Variants of a minibinder against a bacterial antibiotic biosynthesis monooxygenase

The surface that the binder covered was almost entirely helical, a small nonpolar patch bordered by asparagines and charged side chains. It belonged to a bacterial antibiotic biosynthesis monooxygenase. All structures and binding effects described here were computed predictions, with nothing measured.

The target sequence: MTIVVSVKYVLKPGKRDELLSFVMDNVKNTRKENGNLAYSHYPSLENEQEMFVFEMWETLKDLENHINMPHYVAFDDRRKPLLESYEAQVYEATLCRSTNKAPRAN

The starting minibinder, 88 residues long: MERVIREVAREMGASAKQMEFARVNVNYAAKVSGEDAEEYYRTVRRAFPPEAARALIELQRSGGRVSEGELRRLVRLLIEAAREREKS

Structure prediction before any mutation:
Amino acid sequence: MTIVVSVKYVLKPGKRDELLSFVMDNVKNTRKENGNLAYSHYPSLENEQEMFVFEMWETLKDLENHINMPHYVAFDDRRKPLLESYEAQVYEATLCRSTNKAPRAN
Amino acid sequence: MERVIREVAREMGASAKQMEFARVNVNYAAKVSGEDAEEYYRTVRRAFPPEAARALIELQRSGGRVSEGELRRLVRLLIEAAREREKS
């Protein structure tokens, strides 16, 4: 069983480029944390103010550790003044199917 | 390092969240590899008050081998930082 996190946050108008200028340090450091299985921020193609975050963690404790990490603290402090809204859902999930094929011959 | 973290937290009357903030950051500093050290230094200087950042950097540079007195000081600084953040 793994922890899946779905986050949607909405930025103030015109703030996406600013947010993107500092998001990657947080992403890179989060991926190095013990128990992180996936972590990325995704700009919405349909709404330039909207960001989606997909996260996977081995345990809830790993997620709790993450919110205390210095890279998250620094990122969240910079993000807060740019936000209009933020919501997150946390799930315990069990994998039903995995389909992954490496590109081979090409 | 756990004993020291618990002792200092008790001495300061720290909440569970404040103690956890200190625990996570002490343990992380001790684990950060030399390859990642410079990025870590920049990050903690940005995230924490100067004295706390310097103490975390010393812990990382020593590979987790600081005196008990130095570790107690670091834990106090982290709990203080957590408290200050809660005021915002």
């Amino acid at each position: 069983m793994t922890i899946v996190v779905s986050v949607k946050y909405v930025l103030k108008p015109g703030k996406r480029d600013e947010l993107l200028s500092f998001v990657m340090d947080n992403v890179k450091n989060t991926r190095k944390e013990n128990g992180n299985l996936a972590y990325s921020h995704y700009p919405s193609l349909e709404n330039e103010q909207e960001m989606f975050v997909f996260e996977m963690w081995e345990t809830l404790k790993d997620l709790e550790n993450h919110i205390n990490m210095p890279h998250y603290v620094a990122f969240d402090d910079r993000r807060k003044p740019l936000l209009e809204s933020y919501e997150a859902q946390v799930y315990e999930a069990t994998l039903c199917r995995s389909t992954n094929k490496a590109p081979r011959a090409n | 390092m756990e004993r020291v973290i618990r002792e200092v937290a008790r001495e300061m009357g720290a909440s569970a969240k404040q103690m956890e903030f200190a625990r996570v950051n002490v343990n992380y500093a001790a684990k950060v590899s030399g390859e990642d050290a410079e990025e870590y230094y920049r990050t903690v200087r940005r995230a924490f008050p100067p004295e706390a950042a310097r103490a975390l950097i010393e812990l990382q540079r020593s590979g987790g081998r600081v005196s008990e007195g130095e570790l107690r000081r670091l834990v106090r600084l982290l709990i203080e930082a957590a408290r200050e953040r809660e005021k915002s």

Each candidate made one edit to the running best, initially the starting design. The first had lysine in place of Glu20, which formed a salt bridge from the binder's second helix to the target's Lys61. Predicted affinity was about the same, and the edit was dropped. The lysine paired with the target's Glu64, apparently trading one salt bridge for another.

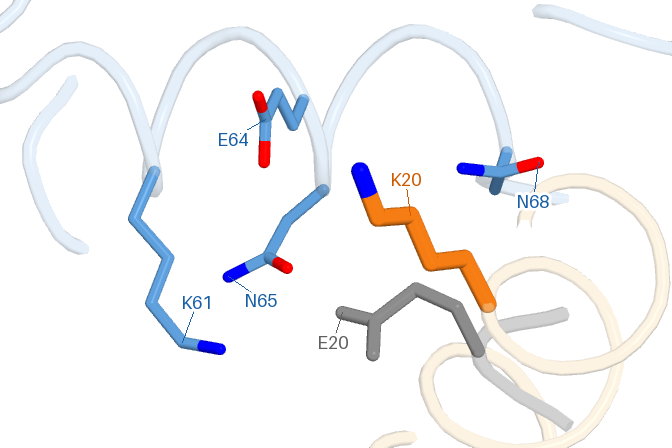
Lysine (orange) in place of the binder's Glu20 (gray), with the target's Lys61, Glu64, Asn65 and Asn68 in blue. Only one of the repeated predictions is pictured each time, with dashes for its possible hydrogen bonds; the discussion ignores those that don't recur across predictions.

Next came isoleucine in place of Thr43, a third-helix residue resting against the target's Pro70 and His71. Predicted binding was stronger, and this became the running best. Isoleucine touched the same residues, probably suiting their rings with its larger, wholly nonpolar side chain. The binder's Arg42 also gained a salt bridge to the target's Asp25.

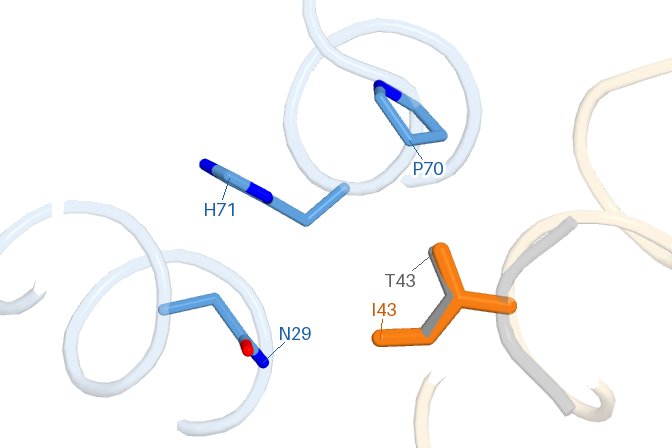
Isoleucine in place of Thr43, with the target's Asn29, Pro70 and His71.

Isoleucine in place of Arg42 then changed that partner of Asp25. The modelled interaction held steady, and arginine stayed. Isoleucine made no lasting contact, but the binder's Arg46 took over the bridge, which may have covered the loss.

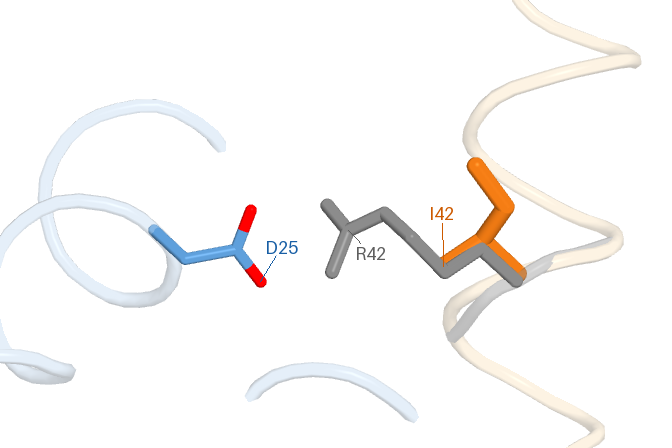
Isoleucine in place of Arg42, with the target's Asp25.

The next candidate put isoleucine in place of Phe48, a loop residue lying against the target's Pro70. It was less likely to bind, by the model. Isoleucine had no steady hold on the target, presumably lacking the ring's reach, and a contact gained between the binder's Val24 and the target's Met69 did not compensate.

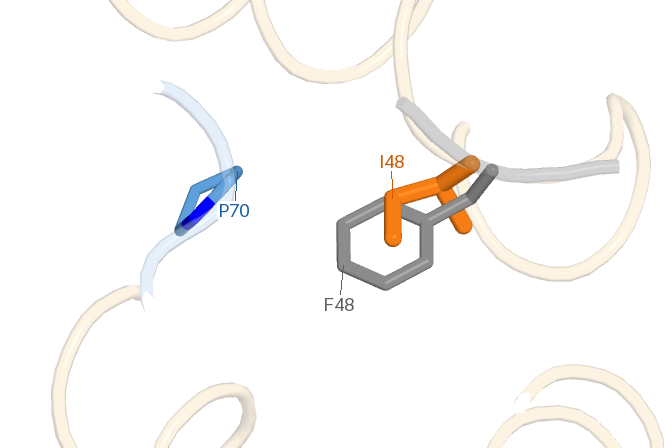
Isoleucine in place of Phe48, with the target's Pro70.

On the second helix, glutamine went in place of Phe21, which leaned on the target's Asn68. Predicted affinity was lower. Glutamine only grazed Asn68, suggesting that the broad aromatic face had supplied useful packing, even against a polar residue.

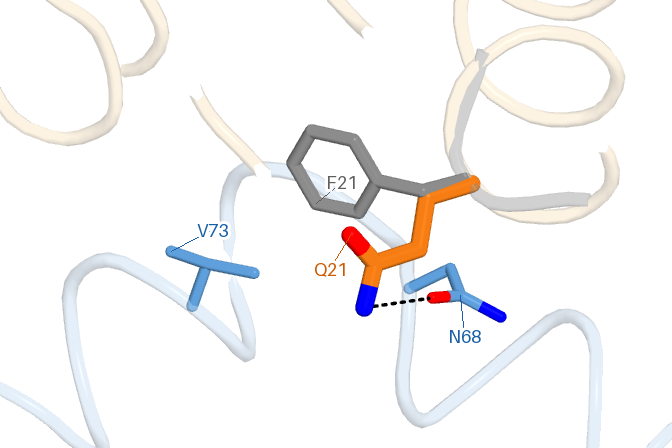
Glutamine in place of Phe21, with the target's Asn68 and Val73.

One turn along, histidine in place of Asn25 changed a side chain that hydrogen-bonded to the backbone of the target's Asn68. Predicted binding was far weaker. The binder could not be placed on the target with confidence, so no new contacts could be read. Possibly the bulkier ring did not fit where the small amide had approached the backbone.

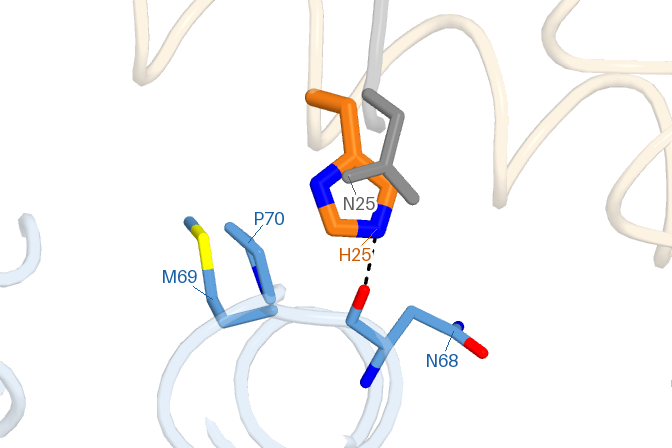
Histidine in place of Asn25, with the target's Asn68, Met69 and Pro70.

Tryptophan was then tried in place of Val44, which met the target's Pro70 from the third helix. The modelled interaction got weaker. Tryptophan still touched Pro70, but contacts shifted elsewhere: the binder's Val24 reached the target's Met69, and the target's Lys32 lost its salt bridge to the binder's Asp36 while its backbone gained a hydrogen bond from the binder's Lys31. The large ring may have nudged the binder out of position.

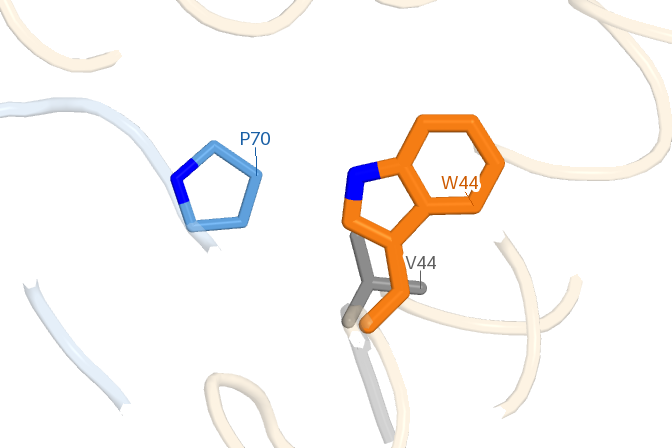
Tryptophan in place of Val44, with the target's Pro70.

Glutamine in place of Asn25 returned to the hydrogen bond with the target's Asn68 backbone. Predicted affinity came out lower. The bond survived, but the binder's Val24 lost the target's Asn65, and its Val44 and Ala47 both lost the target's Pro70. The extra methylene probably preserved the bond at the price of holding nearby surfaces apart.

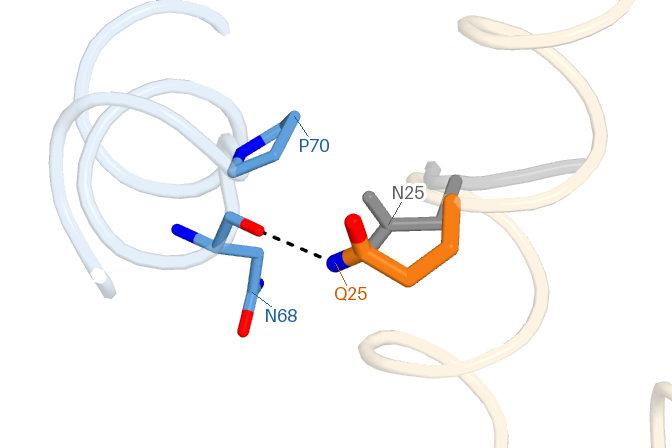
Glutamine in place of Asn25, with the target's Asn68 and Pro70.

Another candidate had phenylalanine in place of Glu20, the partner of the target's Lys61. It was about as likely to bind, by the model, and was set aside. The ring lay against the target's Glu64 and Asn65, packing that perhaps offset the missing salt bridge.

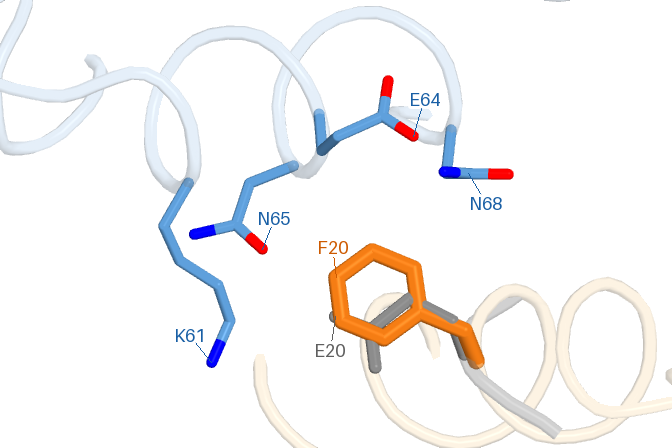
Phenylalanine in place of Glu20, with the target's Lys61, Glu64 and Asn65.

On the third helix, alanine went in place of Asp36, which paired with the target's Lys32. Predicted binding hardly moved, and aspartate remained. Alanine made no stable contact, so that salt bridge seemed to contribute little, as is common when water competes for the charges.

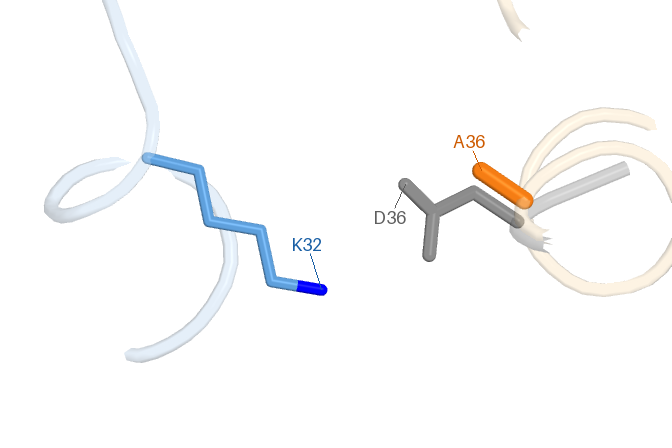
Alanine in place of Asp36, with the target's Lys32.

Isoleucine in place of Val44 revisited a contact with the target's Pro70. Predicted affinity stayed level, and valine was retained. Isoleucine kept the contact, and the binder's Glu39 gained a salt bridge to the target's Lys28. There appeared to be room for one more carbon, but no reward for it.

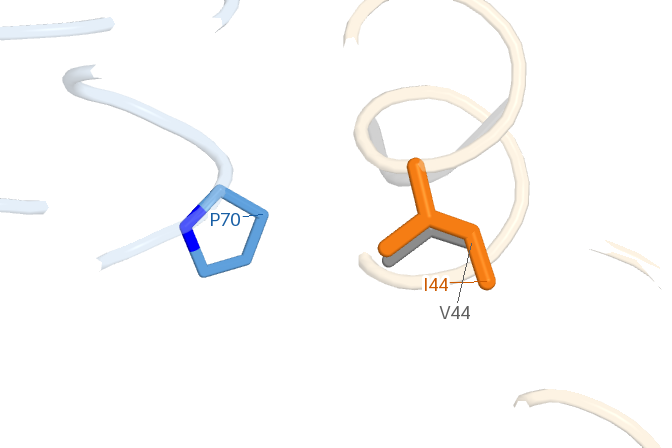
Isoleucine in place of Val44, with the target's Pro70.

Then came glutamine in place of Asp36, again at the salt bridge to the target's Lys32. The modelled interaction was much the same, leaving the running best unchanged. Glutamine merely brushed the lysine, further suggesting that this charge was dispensable.

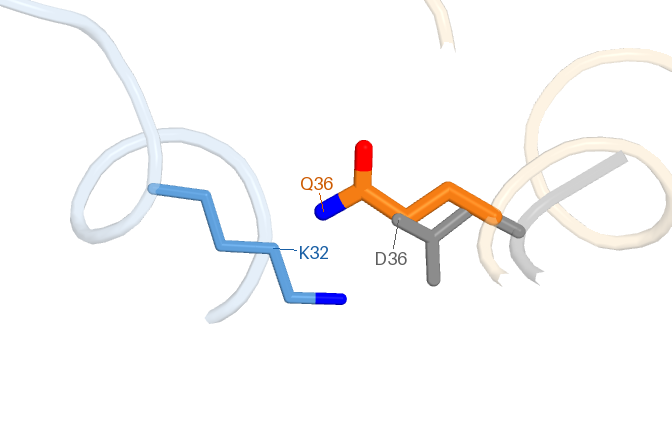
Glutamine in place of Asp36, with the target's Lys32.

Asparagine in place of Glu20 put a shorter, neutral side chain where the binder had paired with the target's Lys61. Predicted affinity was higher, and the edit joined Ile43 in the running best. Asparagine hydrogen-bonded to the target's Lys61 and Glu64, while the binder's Asp36 lost its bridge to Lys32. An amide both donates and accepts hydrogen bonds, which may have suited neighbors of opposite charge.

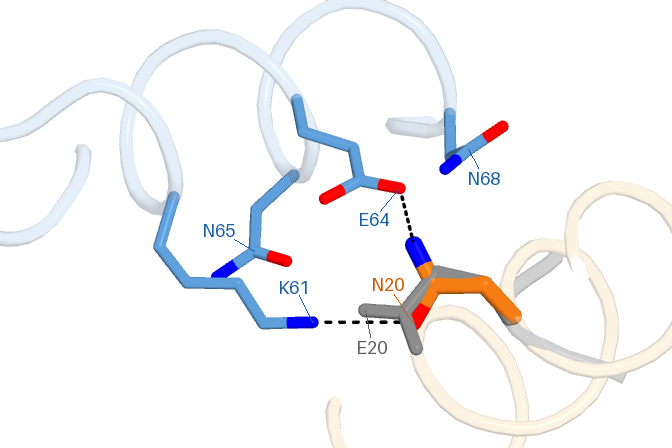
Asparagine in place of Glu20, with the target's Lys61, Glu64 and Asn65.

Valine followed in place of Ile43, which covered the target's Pro70 and His71. This candidate was less likely to bind, by the model. Valine touched both residues, and the target's Lys32 switched partners from the binder's Glu39 to its Asp36. Since valine is about the size of threonine, isoleucine's advantage over both probably involved reach as well as nonpolar character.

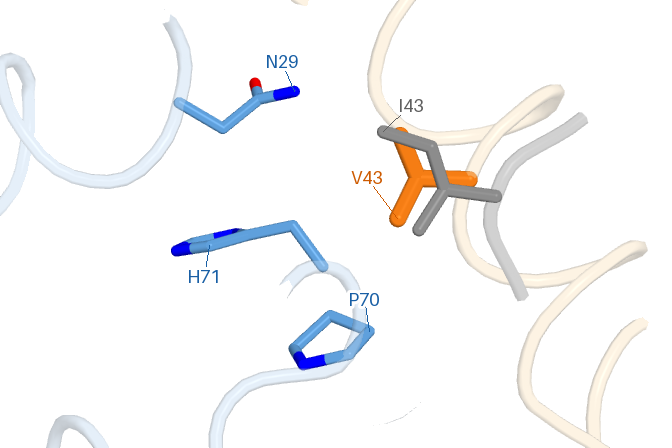
Valine in place of Ile43, with the target's Asn29, Pro70 and His71.

On the fifth helix, lysine went in place of Ala81, which had no regular contact with the target. The modelled interaction got far stronger, and the edit was carried forward. Lysine formed a salt bridge with the target's Asp77, its length likely bringing a positive charge to an acidic spot that alanine could not reach. The gain came although the binder's Asn20 lost its hydrogen bond to the target's Lys61, its Tyr28 left Pro70, and its Glu39 parted from Lys32.

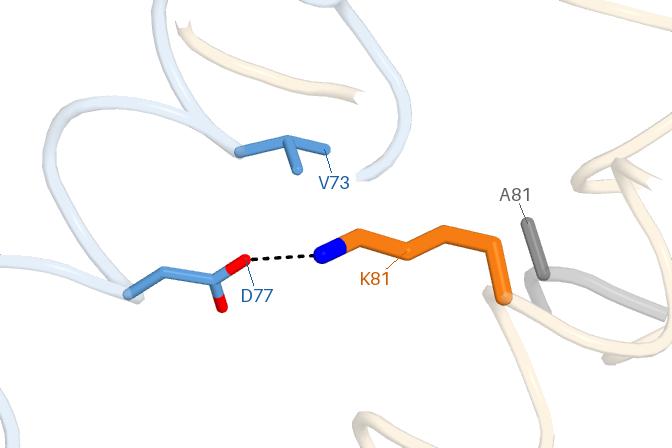
Lysine in place of Ala81, with the target's Val73 and Asp77.

Serine was next, in place of Ala47, a third-helix residue nestled among the target's Pro70, Val73 and Ala74. Predicted affinity was far lower. Serine kept only Ala74. The binder's Val44 also lost Pro70, and its Arg42 and Arg85 lost bridges to the target's Asp25 and Asp76, respectively. Contacts gained by the binder's Val24, Tyr28 and Asp36 did not make up the difference. A hydroxyl was probably costly to bury in this snug, nonpolar spot.

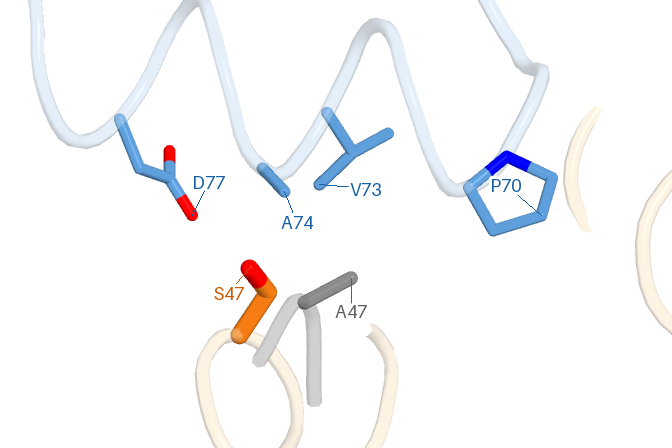
Serine in place of Ala47, with the target's Pro70, Val73 and Ala74.

Phenylalanine in place of Val44 brought a ring to that position's contact with the target's Pro70. Predicted binding was weaker. The contacts were unchanged and did not explain the result, though the pattern with tryptophan and isoleucine suggested a size limit.

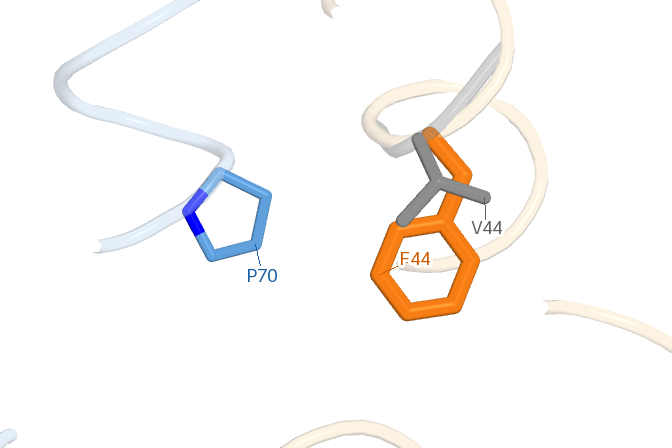
Phenylalanine in place of Val44, with the target's Pro70.

Glutamine then went in place of Asn20, which by now only skimmed the target's Lys61 and Asn68. Predicted affinity was essentially unchanged, and asparagine stayed. Glutamine made the same faint contacts, so the position seemed to carry little weight at this stage.

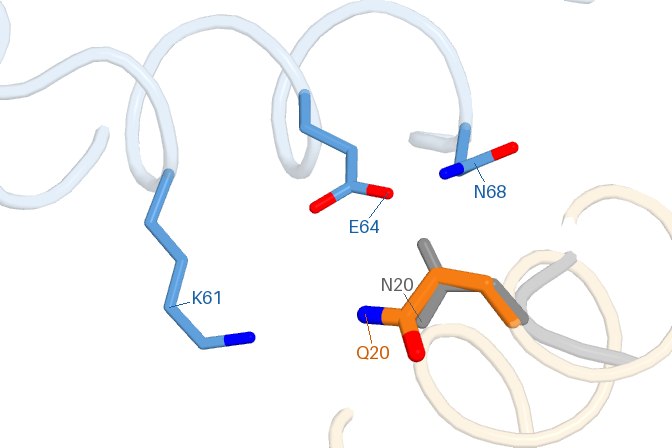
Glutamine in place of Asn20, with the target's Lys61, Glu64 and Asn68.

The best design of the series combined isoleucine in place of Thr43, asparagine in place of Glu20 and lysine in place of Ala81. Its predicted binding was far stronger than that of the starting design, and its interface was modelled with confidence.

Its sequence: MERVIREVAREMGASAKQMNFARVNVNYAAKVSGEDAEEYYRIVRRAFPPEAARALIELQRSGGRVSEGELRRLVRLLIEKAREREKS

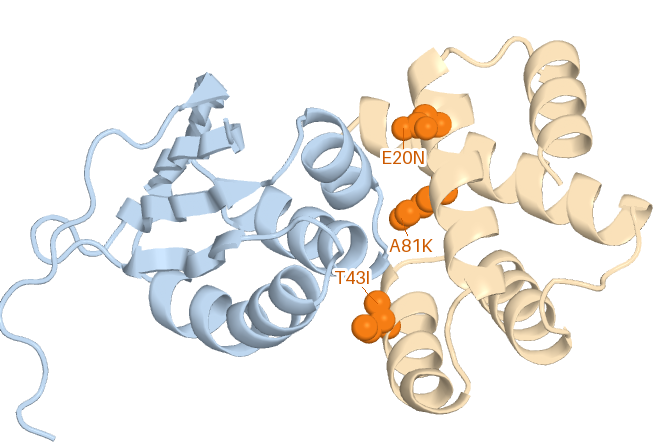
The whole final complex, with the target pale blue, the binder pale orange and the side chains that differ from the start as orange spheres.

What the predictions favored against this target was a closely fitted nonpolar surface around its Pro70, His71, Val73 and Ala74. On the binder, that meant isoleucine at 43, valine or isoleucine at 44, a small alanine at 47 and phenylalanine at 48. At the target's Asn68, they favored the binder's Phe21 for packing and its short Asn25 for the backbone hydrogen bond. They also strongly favored lysine at binder position 81, facing the target's Asp77.

Binder positions 20, 36 and 42 were tolerant, although asparagine at 20 improved on glutamate. The changes to avoid, by the model, were serine at 47 and histidine at 25 above all, followed by glutamine at 21 or 25, an aromatic ring at 44, a shorter side chain at 43 and the loss of the ring at 48.